User: The target is a LysR substrate-binding domain-containing protein from Alteromonas.

Target sequence: MCESIGARHTFTEKYPDIKLFISESDALRDIVSEGIDCVLRVGRLADEHLVAKPLCQLEEVTVASPSYLKKAGLPCCIDDLHTHKMIGFYASDQSAPMPLEFCEDNGTIRELSIPRSISVNSAESLVALALQGMGIVQVPRYHIEAHLKEGRLVTLLTHVPPSPSPLTLLYPQNRKYSARVNVFIEWLESII

Starting minibinder sequence: MKKIVPVVVNGVEYRLPVDFPEKKNGSEAFAVYDKDGNLWLVLIVYDAEKKEIRVKLYPVDEQ

Structure prediction before any mutation:
């Protein structure tokens, strides 16, 4: 299930009557007025009056393209990043781009900001620019499985990965006993 | 899956350790020198569906 979240036809072909929204930002729409049955939320929950069902933790990875690494060199530790560049990512409702994050062996979370070649506000743009060699990025692994398979992106600093992102199913309280939402939930649970 | 991958880079032999989860694609890189002192990027790429490891070599650009 976690690896298939990026394959949109997996969800919509199985249950065409379910109006699903996939959210990677805090800016949730009025899902009731738009007829949205449920939301797959990647990342931290906002303050919402929705039923929240935790599903799993999505692996995040640090990556760059070989074309970038040919120019900048291969970092072997966090301190090597001092001579590197990242692609900036502006999460919803933030005035500054997110730093790089590393989970060290002792459980310490280390944040690092290094020069940004360019900044974007979507994971799709982040990956596209990483493929063009614009810098180092941190993304959920599901966005880039094919790029790892073909060597277009390479994982870096795997001994100090970033924190995983939670995946949560959100739906309105009035859908808690909906038969079609419950059938969808049972399917989700069977594939995770 | 732990493996030692032998790679020859323009006259120098390396034995590169990788540890890929069996069911996940993977791509790991190493920086190594050839016999002339030139730096190379070695990619070890794992295809989990085919259970195959491929090696790609890139010379690192000079400044």

Model: All the structures and binding effects discussed here are computed predictions, and none is a measurement.

User: Suppose the first trial introduces N25M into the binder. What happens to binding?

Model: Predicted binding falls sharply, and the complex cannot be modelled reliably. The binder's loop residue Asn25 hydrogen-bonds to the target's Glu145 and, through its backbone, to Arg141, while resting against Lys149. Methionine lacks the amide, so it probably forfeits a polar anchor. The starting design remains the baseline.

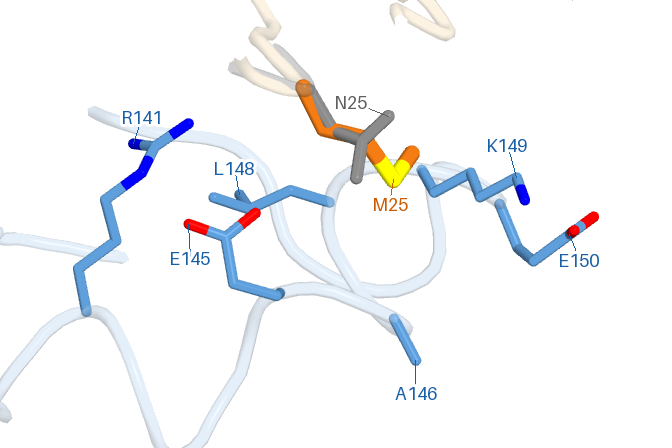
N25M overlaid on the baseline pose near Arg141, Glu145 and Lys149, with the old side chain gray, the new one orange and target residues blue. Dashes in these pictures mark polar contacts in a single prediction; the text counts only contacts that most of the models share.

User: Is binding preserved, improved or reduced following E28M?

Model: Greatly reduced in the prediction, with no dependable pose. The binder's Glu28, on strand 3, only grazes the target's Val154, so its contacts don't explain the loss. Glutamate stays.

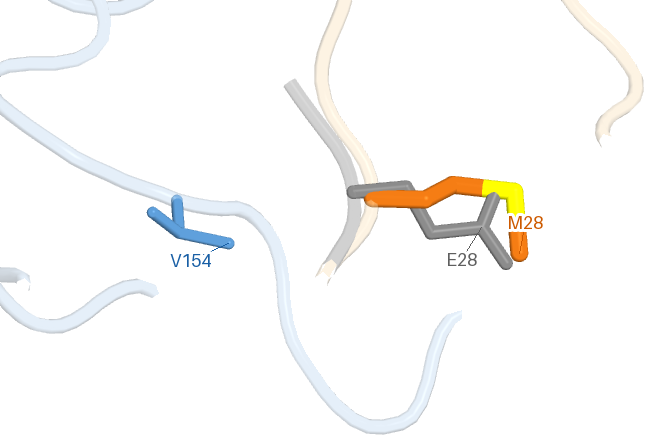
E28M overlaid on the baseline pose beside the target's Val154.

User: Is D47Y bad news for binding?

Model: Yes, predicted binding is far weaker and the pose is uncertain. Asp47, on binder strand 4, lies against the target's Lys149. A small acid suits that positive neighbor, whereas tyrosine removes the charge and may crowd it. The mutation is dropped.

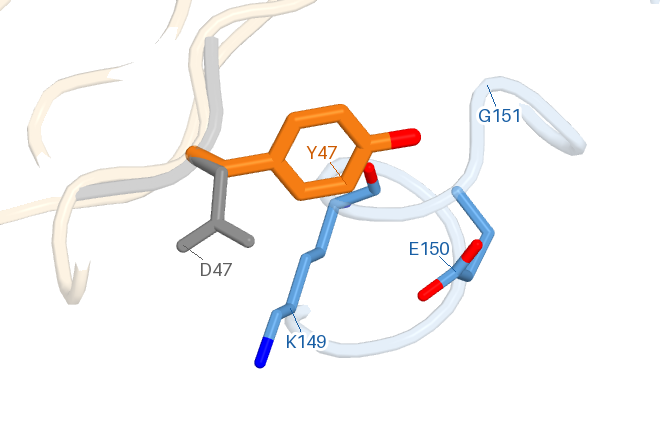
D47Y overlaid on the baseline pose near the target's Lys149 and Glu150.

User: What happens if I introduce D61S?

Model: Predicted binding decreases, and the binder's placement becomes doubtful. Its loop residue Asp61 touches the target's Lys70, and their backbones share a hydrogen bond. Serine could keep that bond, so losing negative charge near the lysine may be what matters. Asp61 stays.

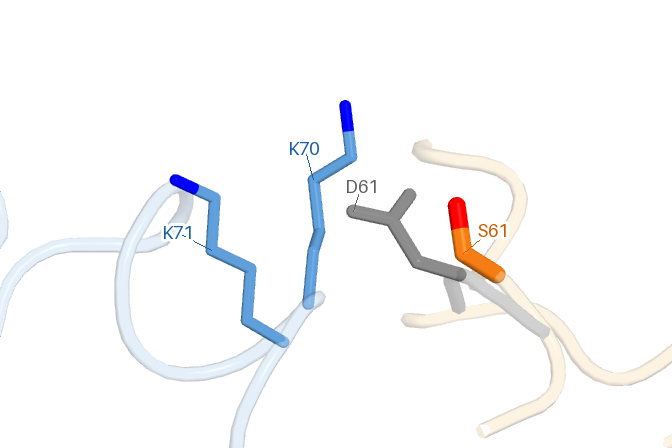
D61S beside the target's Lys70 and Lys71.

User: Does K24Q+S27A+V45M+D61E preserve, improve or reduce binding?

Model: It reduces predicted binding greatly, leaving no trustworthy pose. In the baseline, binder Lys24 forms a salt bridge with target Glu59 but also lies against the like-charged Arg141. Binder Ser27 bonds to target Leu153 and Thr155, binder Val45 rests on target Gly151, and Asp61 meets the target's Lys70. No single mutation can be blamed, and the set is discarded.

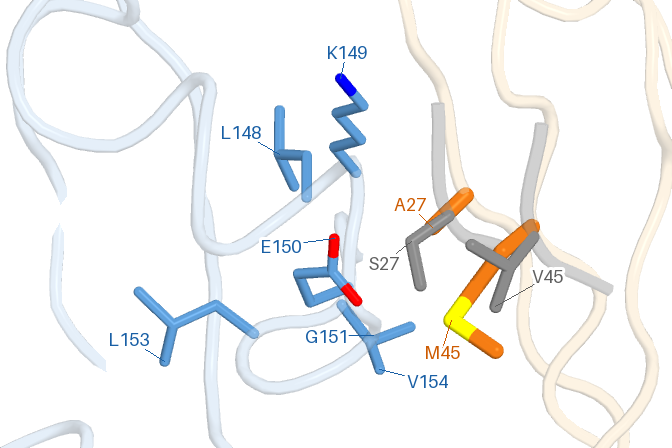
S27A+V45M overlaid on the baseline pose near the target's Leu148, Gly151 and Leu153.

User: Would S27V be bad for binding?

Model: Yes, a large loss is predicted, without a reliable pose. Ser27, on binder strand 3, sits against the target's Leu148, bonds to the backbone of Leu153 and pairs its own backbone with Thr155. Valine's branched, nonpolar side chain may fit poorly where the chains come so close. The baseline stands.

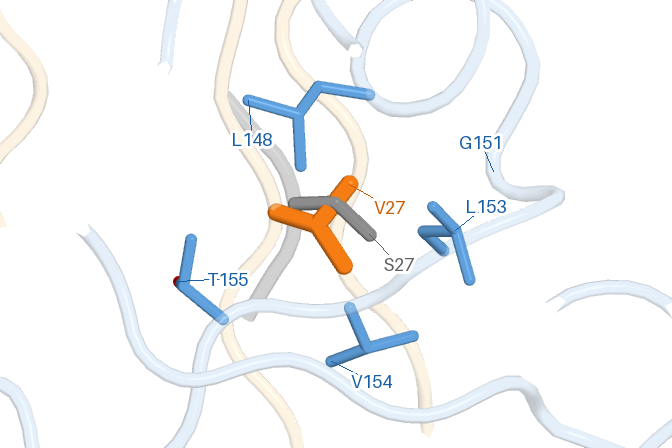
S27V overlaid on the baseline pose near the target's Leu148, Leu153 and Thr155.

User: Say I introduce L43F. How does binding respond?

Model: Predicted binding drops steeply, and no convincing pose emerges. Leu43, on binder strand 4, fits against the target's Pro66, Gly151 and Val154. Phenylalanine is also hydrophobic, but its rigid ring is probably too large for this patch, so it is not kept.

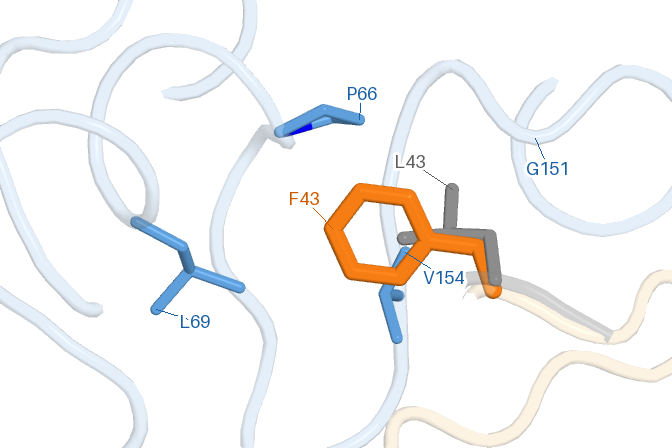
L43F among the target's Pro66, Leu69, Gly151 and Val154.

User: Is binding preserved, improved or reduced with D47R?

Model: Much reduced, by prediction, and the pose is unresolved. Arginine would put a long, positive side chain beside the target's Lys149. Tyrosine also fares badly here, so added bulk or loss of the acid could explain both results. The binder keeps Asp47.

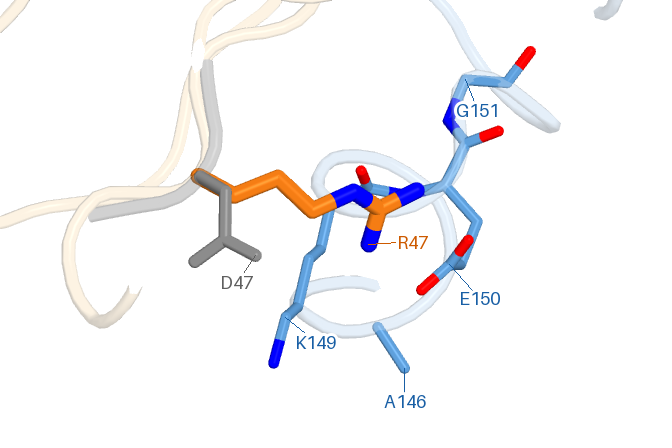
D47R overlaid on the baseline pose near the target's Lys149 and Glu150.

User: Is F30Y+L41M+L43Q+Q63N bad news for the binder?

Model: Yes, predicted binding is far worse, with no credible pose. The binder's Phe30 and Gln63 only brush the target, but its Leu41 and Leu43 cover a nonpolar patch including target Pro66, Leu69, Leu74 and Val154. Polar glutamine there is a plausible cause, though this trial doesn't isolate it. None of these is kept.

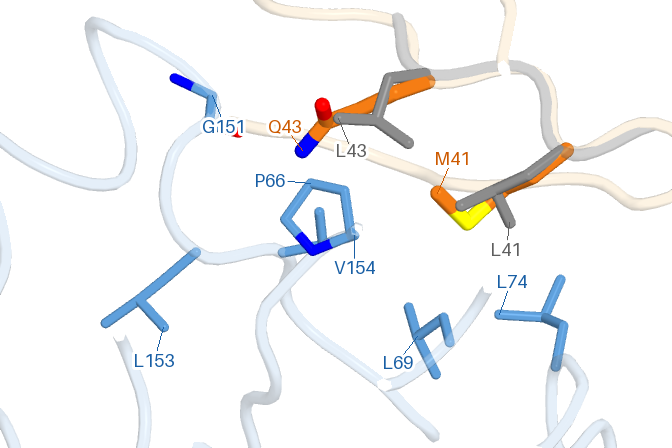
L41M+L43Q overlaid on the baseline pose near the target's Pro66, Leu69, Leu74 and Val154.

User: What happens to binding when I introduce A31R?

Model: Predicted binding increases. On binder strand 3, Arg31 lies against the target's Leu74, as alanine does, and its long aliphatic stem may cover the leucine better. However, binder Leu41 loses contact with target Leu69 and Leu74, and Asp61 loses its backbone bond to target Lys70, so the contacts don't fully explain the gain. A31R joins the baseline.

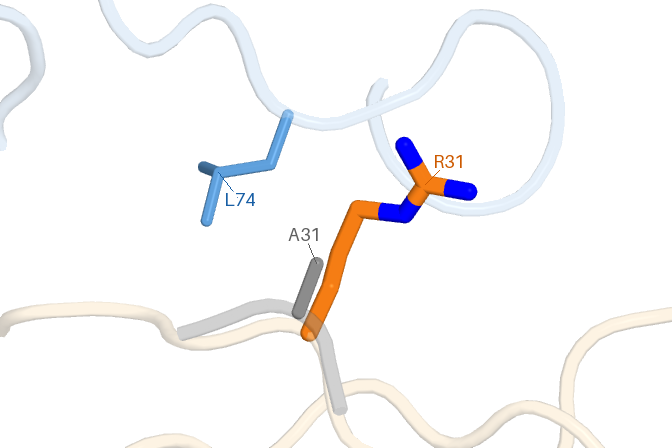
A31R beside the target's Leu74.

User: Does D61E leave binding preserved, improved or reduced?

Model: Preserved, according to the prediction. In this baseline the binder's Asp61 has no persistent target contact, and glutamate merely skims the target's Lys70 and Lys71. Keeping the charge at a peripheral position seems to change little. The baseline retains Asp61.

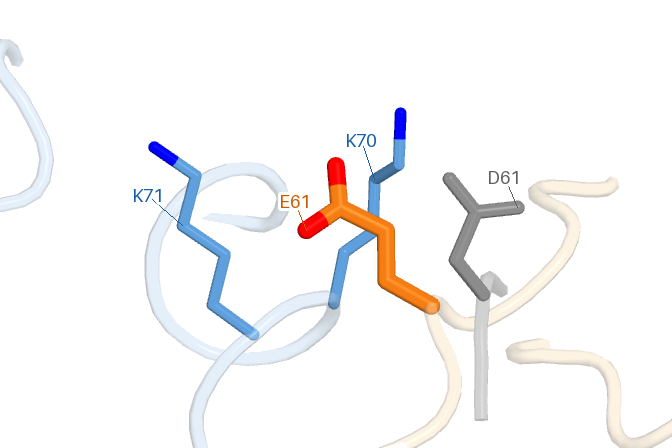
D61E near the target's Lys70 and Lys71.

User: Does R54Q hurt binding?

Model: Yes, predicted binding is weaker. Arg54, on binder strand 5, forms a salt bridge with the target's Glu150 and a hydrogen bond to the backbone of Lys149. Shorter, neutral glutamine keeps neither, and binder Asn25 and Ser27 also slip off target Leu148. New bonds from binder Arg31 to the backbone of target Leu69 and Lys70 apparently don't compensate. Arg54 stays.

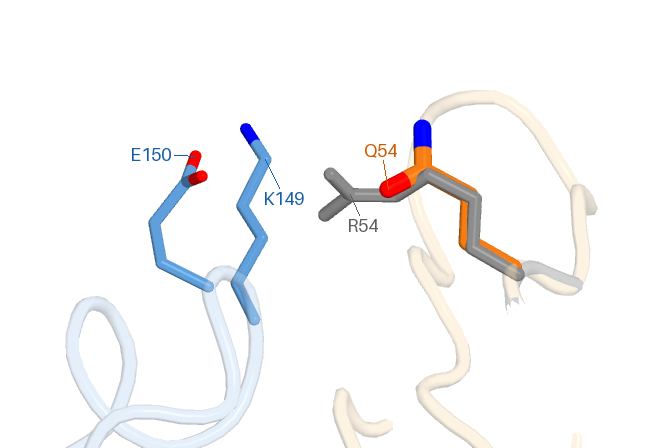
R54Q near the target's Lys149 and Glu150.

User: Suppose I introduce S27A alone. What does binding do?

Model: Predicted binding increases. The binder gives up serine's bond to the target's Leu153 backbone, but Ala27 keeps the backbone bonds to Thr155 and nestles against Val154 as well as Leu148. Given the valine result, this spot seems to favor a very small side chain, with the hydroxyl dispensable. S27A enters the baseline.

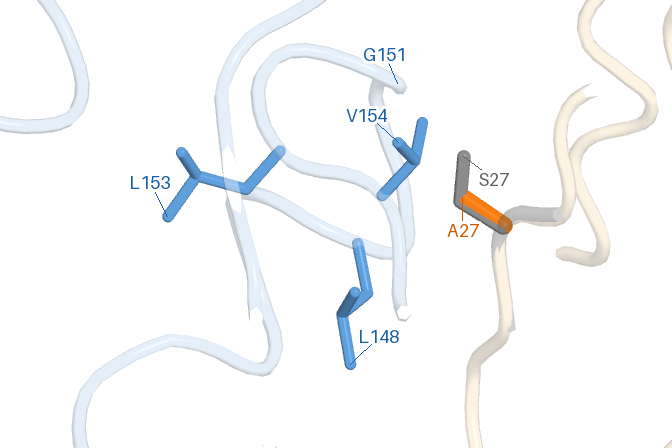
S27A among the target's Leu148, Leu153 and Val154.

User: Is binding preserved, improved or reduced after K56N?

Model: Sharply reduced in the prediction, and the pose is in doubt. Lys56, on binder strand 5, hydrogen-bonds to the backbone of the target's Glu150, at the end of a helix. Exposed carbonyls there suit a positive donor, and asparagine is neutral and probably too short. Lysine stays.

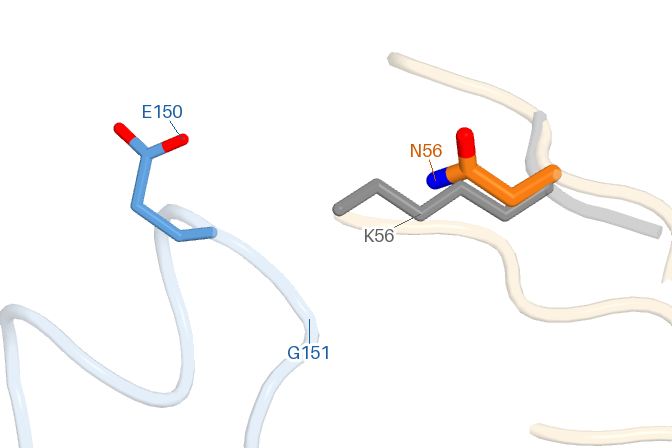
K56N overlaid on the baseline pose near the target's Glu150 and Gly151.

User: Is K24H+F30H+L43V+D61E bad news for binding?

Model: No, it is predicted to be good news. Binder His24 gives up lysine's salt bridge with target Glu59, but lies against Glu3, Arg141 and Glu145 and hydrogen-bonds to Glu145. Being mostly neutral, it may also ease repulsion from Arg141.

Binder Val43 keeps target Pro66 and Val154, although it and Val45 lose contact with Gly151. His30, like phenylalanine, only grazes target Leu74, and Glu61 makes no lasting contact. The credit belongs to the whole set, which joins the baseline.

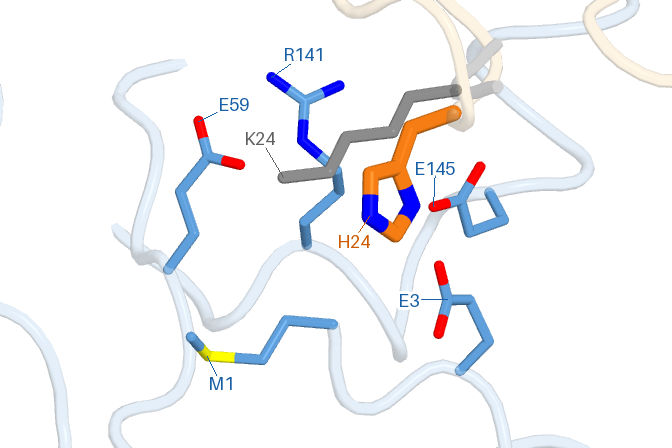
K24H near the target's Glu3, Glu59, Arg141 and Glu145.

User: What happens to binding with H24N+A27T+E28L+V60F?

Model: Predicted binding decreases. Binder Asn24 loses histidine's contacts with target Glu3 and Glu145 and hardly reaches Arg141, while neighboring Asn25 loses some of its bonding to Glu145. Binder Leu28 loses glutamate's light touch on target Val154 and Thr155.

There are additions too: Thr27 bonds to target Thr155 through its hydroxyl, and Phe60 reaches target Gly73 as well as Lys70. The weakened hold around Glu145 may outweigh these, but the mutations aren't separated. The baseline is unchanged.

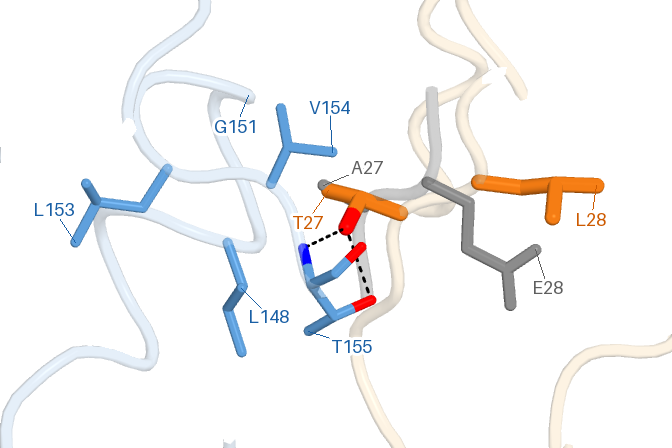
A27T+E28L near the target's Leu148, Val154 and Thr155.

User: Is binding preserved, improved or reduced following I44V?

Model: It is predicted to be preserved. Neither isoleucine nor valine at this position on binder strand 4 makes a lasting target contact, and both suit a strand, so trimming one carbon probably matters little. Ile44 stays.

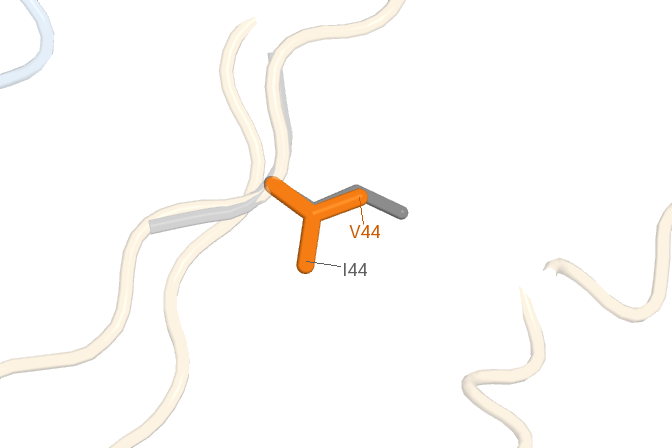
I44V, with no target residue close enough to be drawn.

User: Would N25W be bad news for binding?

Model: Yes, predicted binding falls a long way, and no reliable pose remains. The binder's Asn25 now bonds to the target's Arg141 and Glu145 while tucked against Leu148 and Lys149. Tryptophan, like methionine, is larger and lacks the amide, suggesting a need for something compact and polar. Asn25 stays.

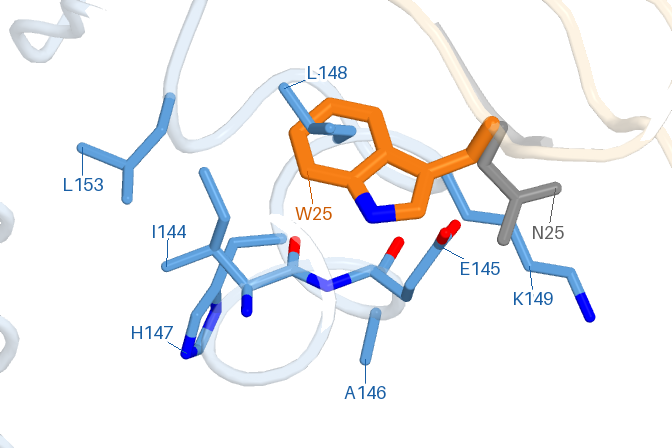
N25W overlaid on the baseline pose near the target's Glu145, Leu148 and Lys149.

User: Which design is best overall, and what does this target want from a binder?

Model: The best carries K24H+S27A+F30H+A31R+L43V+D61E. It is predicted to bind far better than the starting design, with a confidently modelled interface.

Final sequence: MKKIVPVVVNGVEYRLPVDFPEKHNGAEAHRVYDKDGNLWLVVIVYDAEKKEIRVKLYPVEEQ

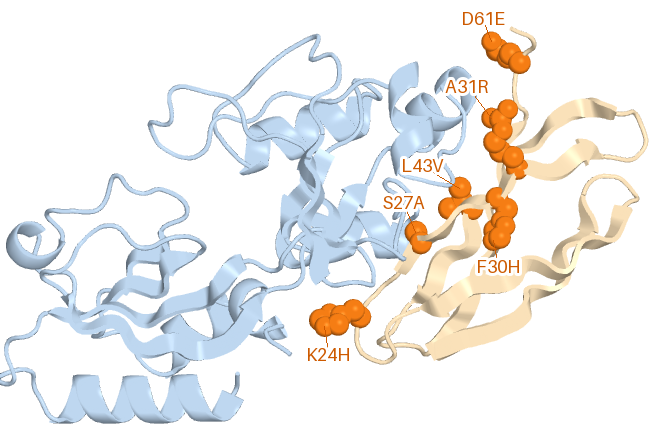
The whole final complex, with the target pale blue, the binder pale orange and side chains that differ from the start as orange spheres.

Along the target's helix from Arg141 to Glu150, the predictions favor polar partners: compact Asn25 for Glu145, small acidic Asp47 beside Lys149, and long, positive Arg54 and Lys56 for Glu150 and the nearby backbone. His24 also fits against this helix, though its benefit is never isolated.

They favor tiny Ala27 against the target's Leu148 and Val154, with its backbone paired to Thr155. The nonpolar patch of Pro66, Leu69, Leu74 and Val154 suits modest hydrophobic side chains, supplied by the binder's Ala29, Leu41 and Val43. Binder Arg31 adds length, lying on Leu74 and bonding to the backbone of Leu69 in the final model, while Tyr58 covers Pro66 and Lys70.

The predictions disfavor bulk at binder positions 25, 43 and 47, valine at 27, and shorter neutral residues at 54 and 56. Conservative swaps at 44 and 61 are tolerated, but the losses with E28M and D61S suggest caution about removing acids, even at the edge of the interface.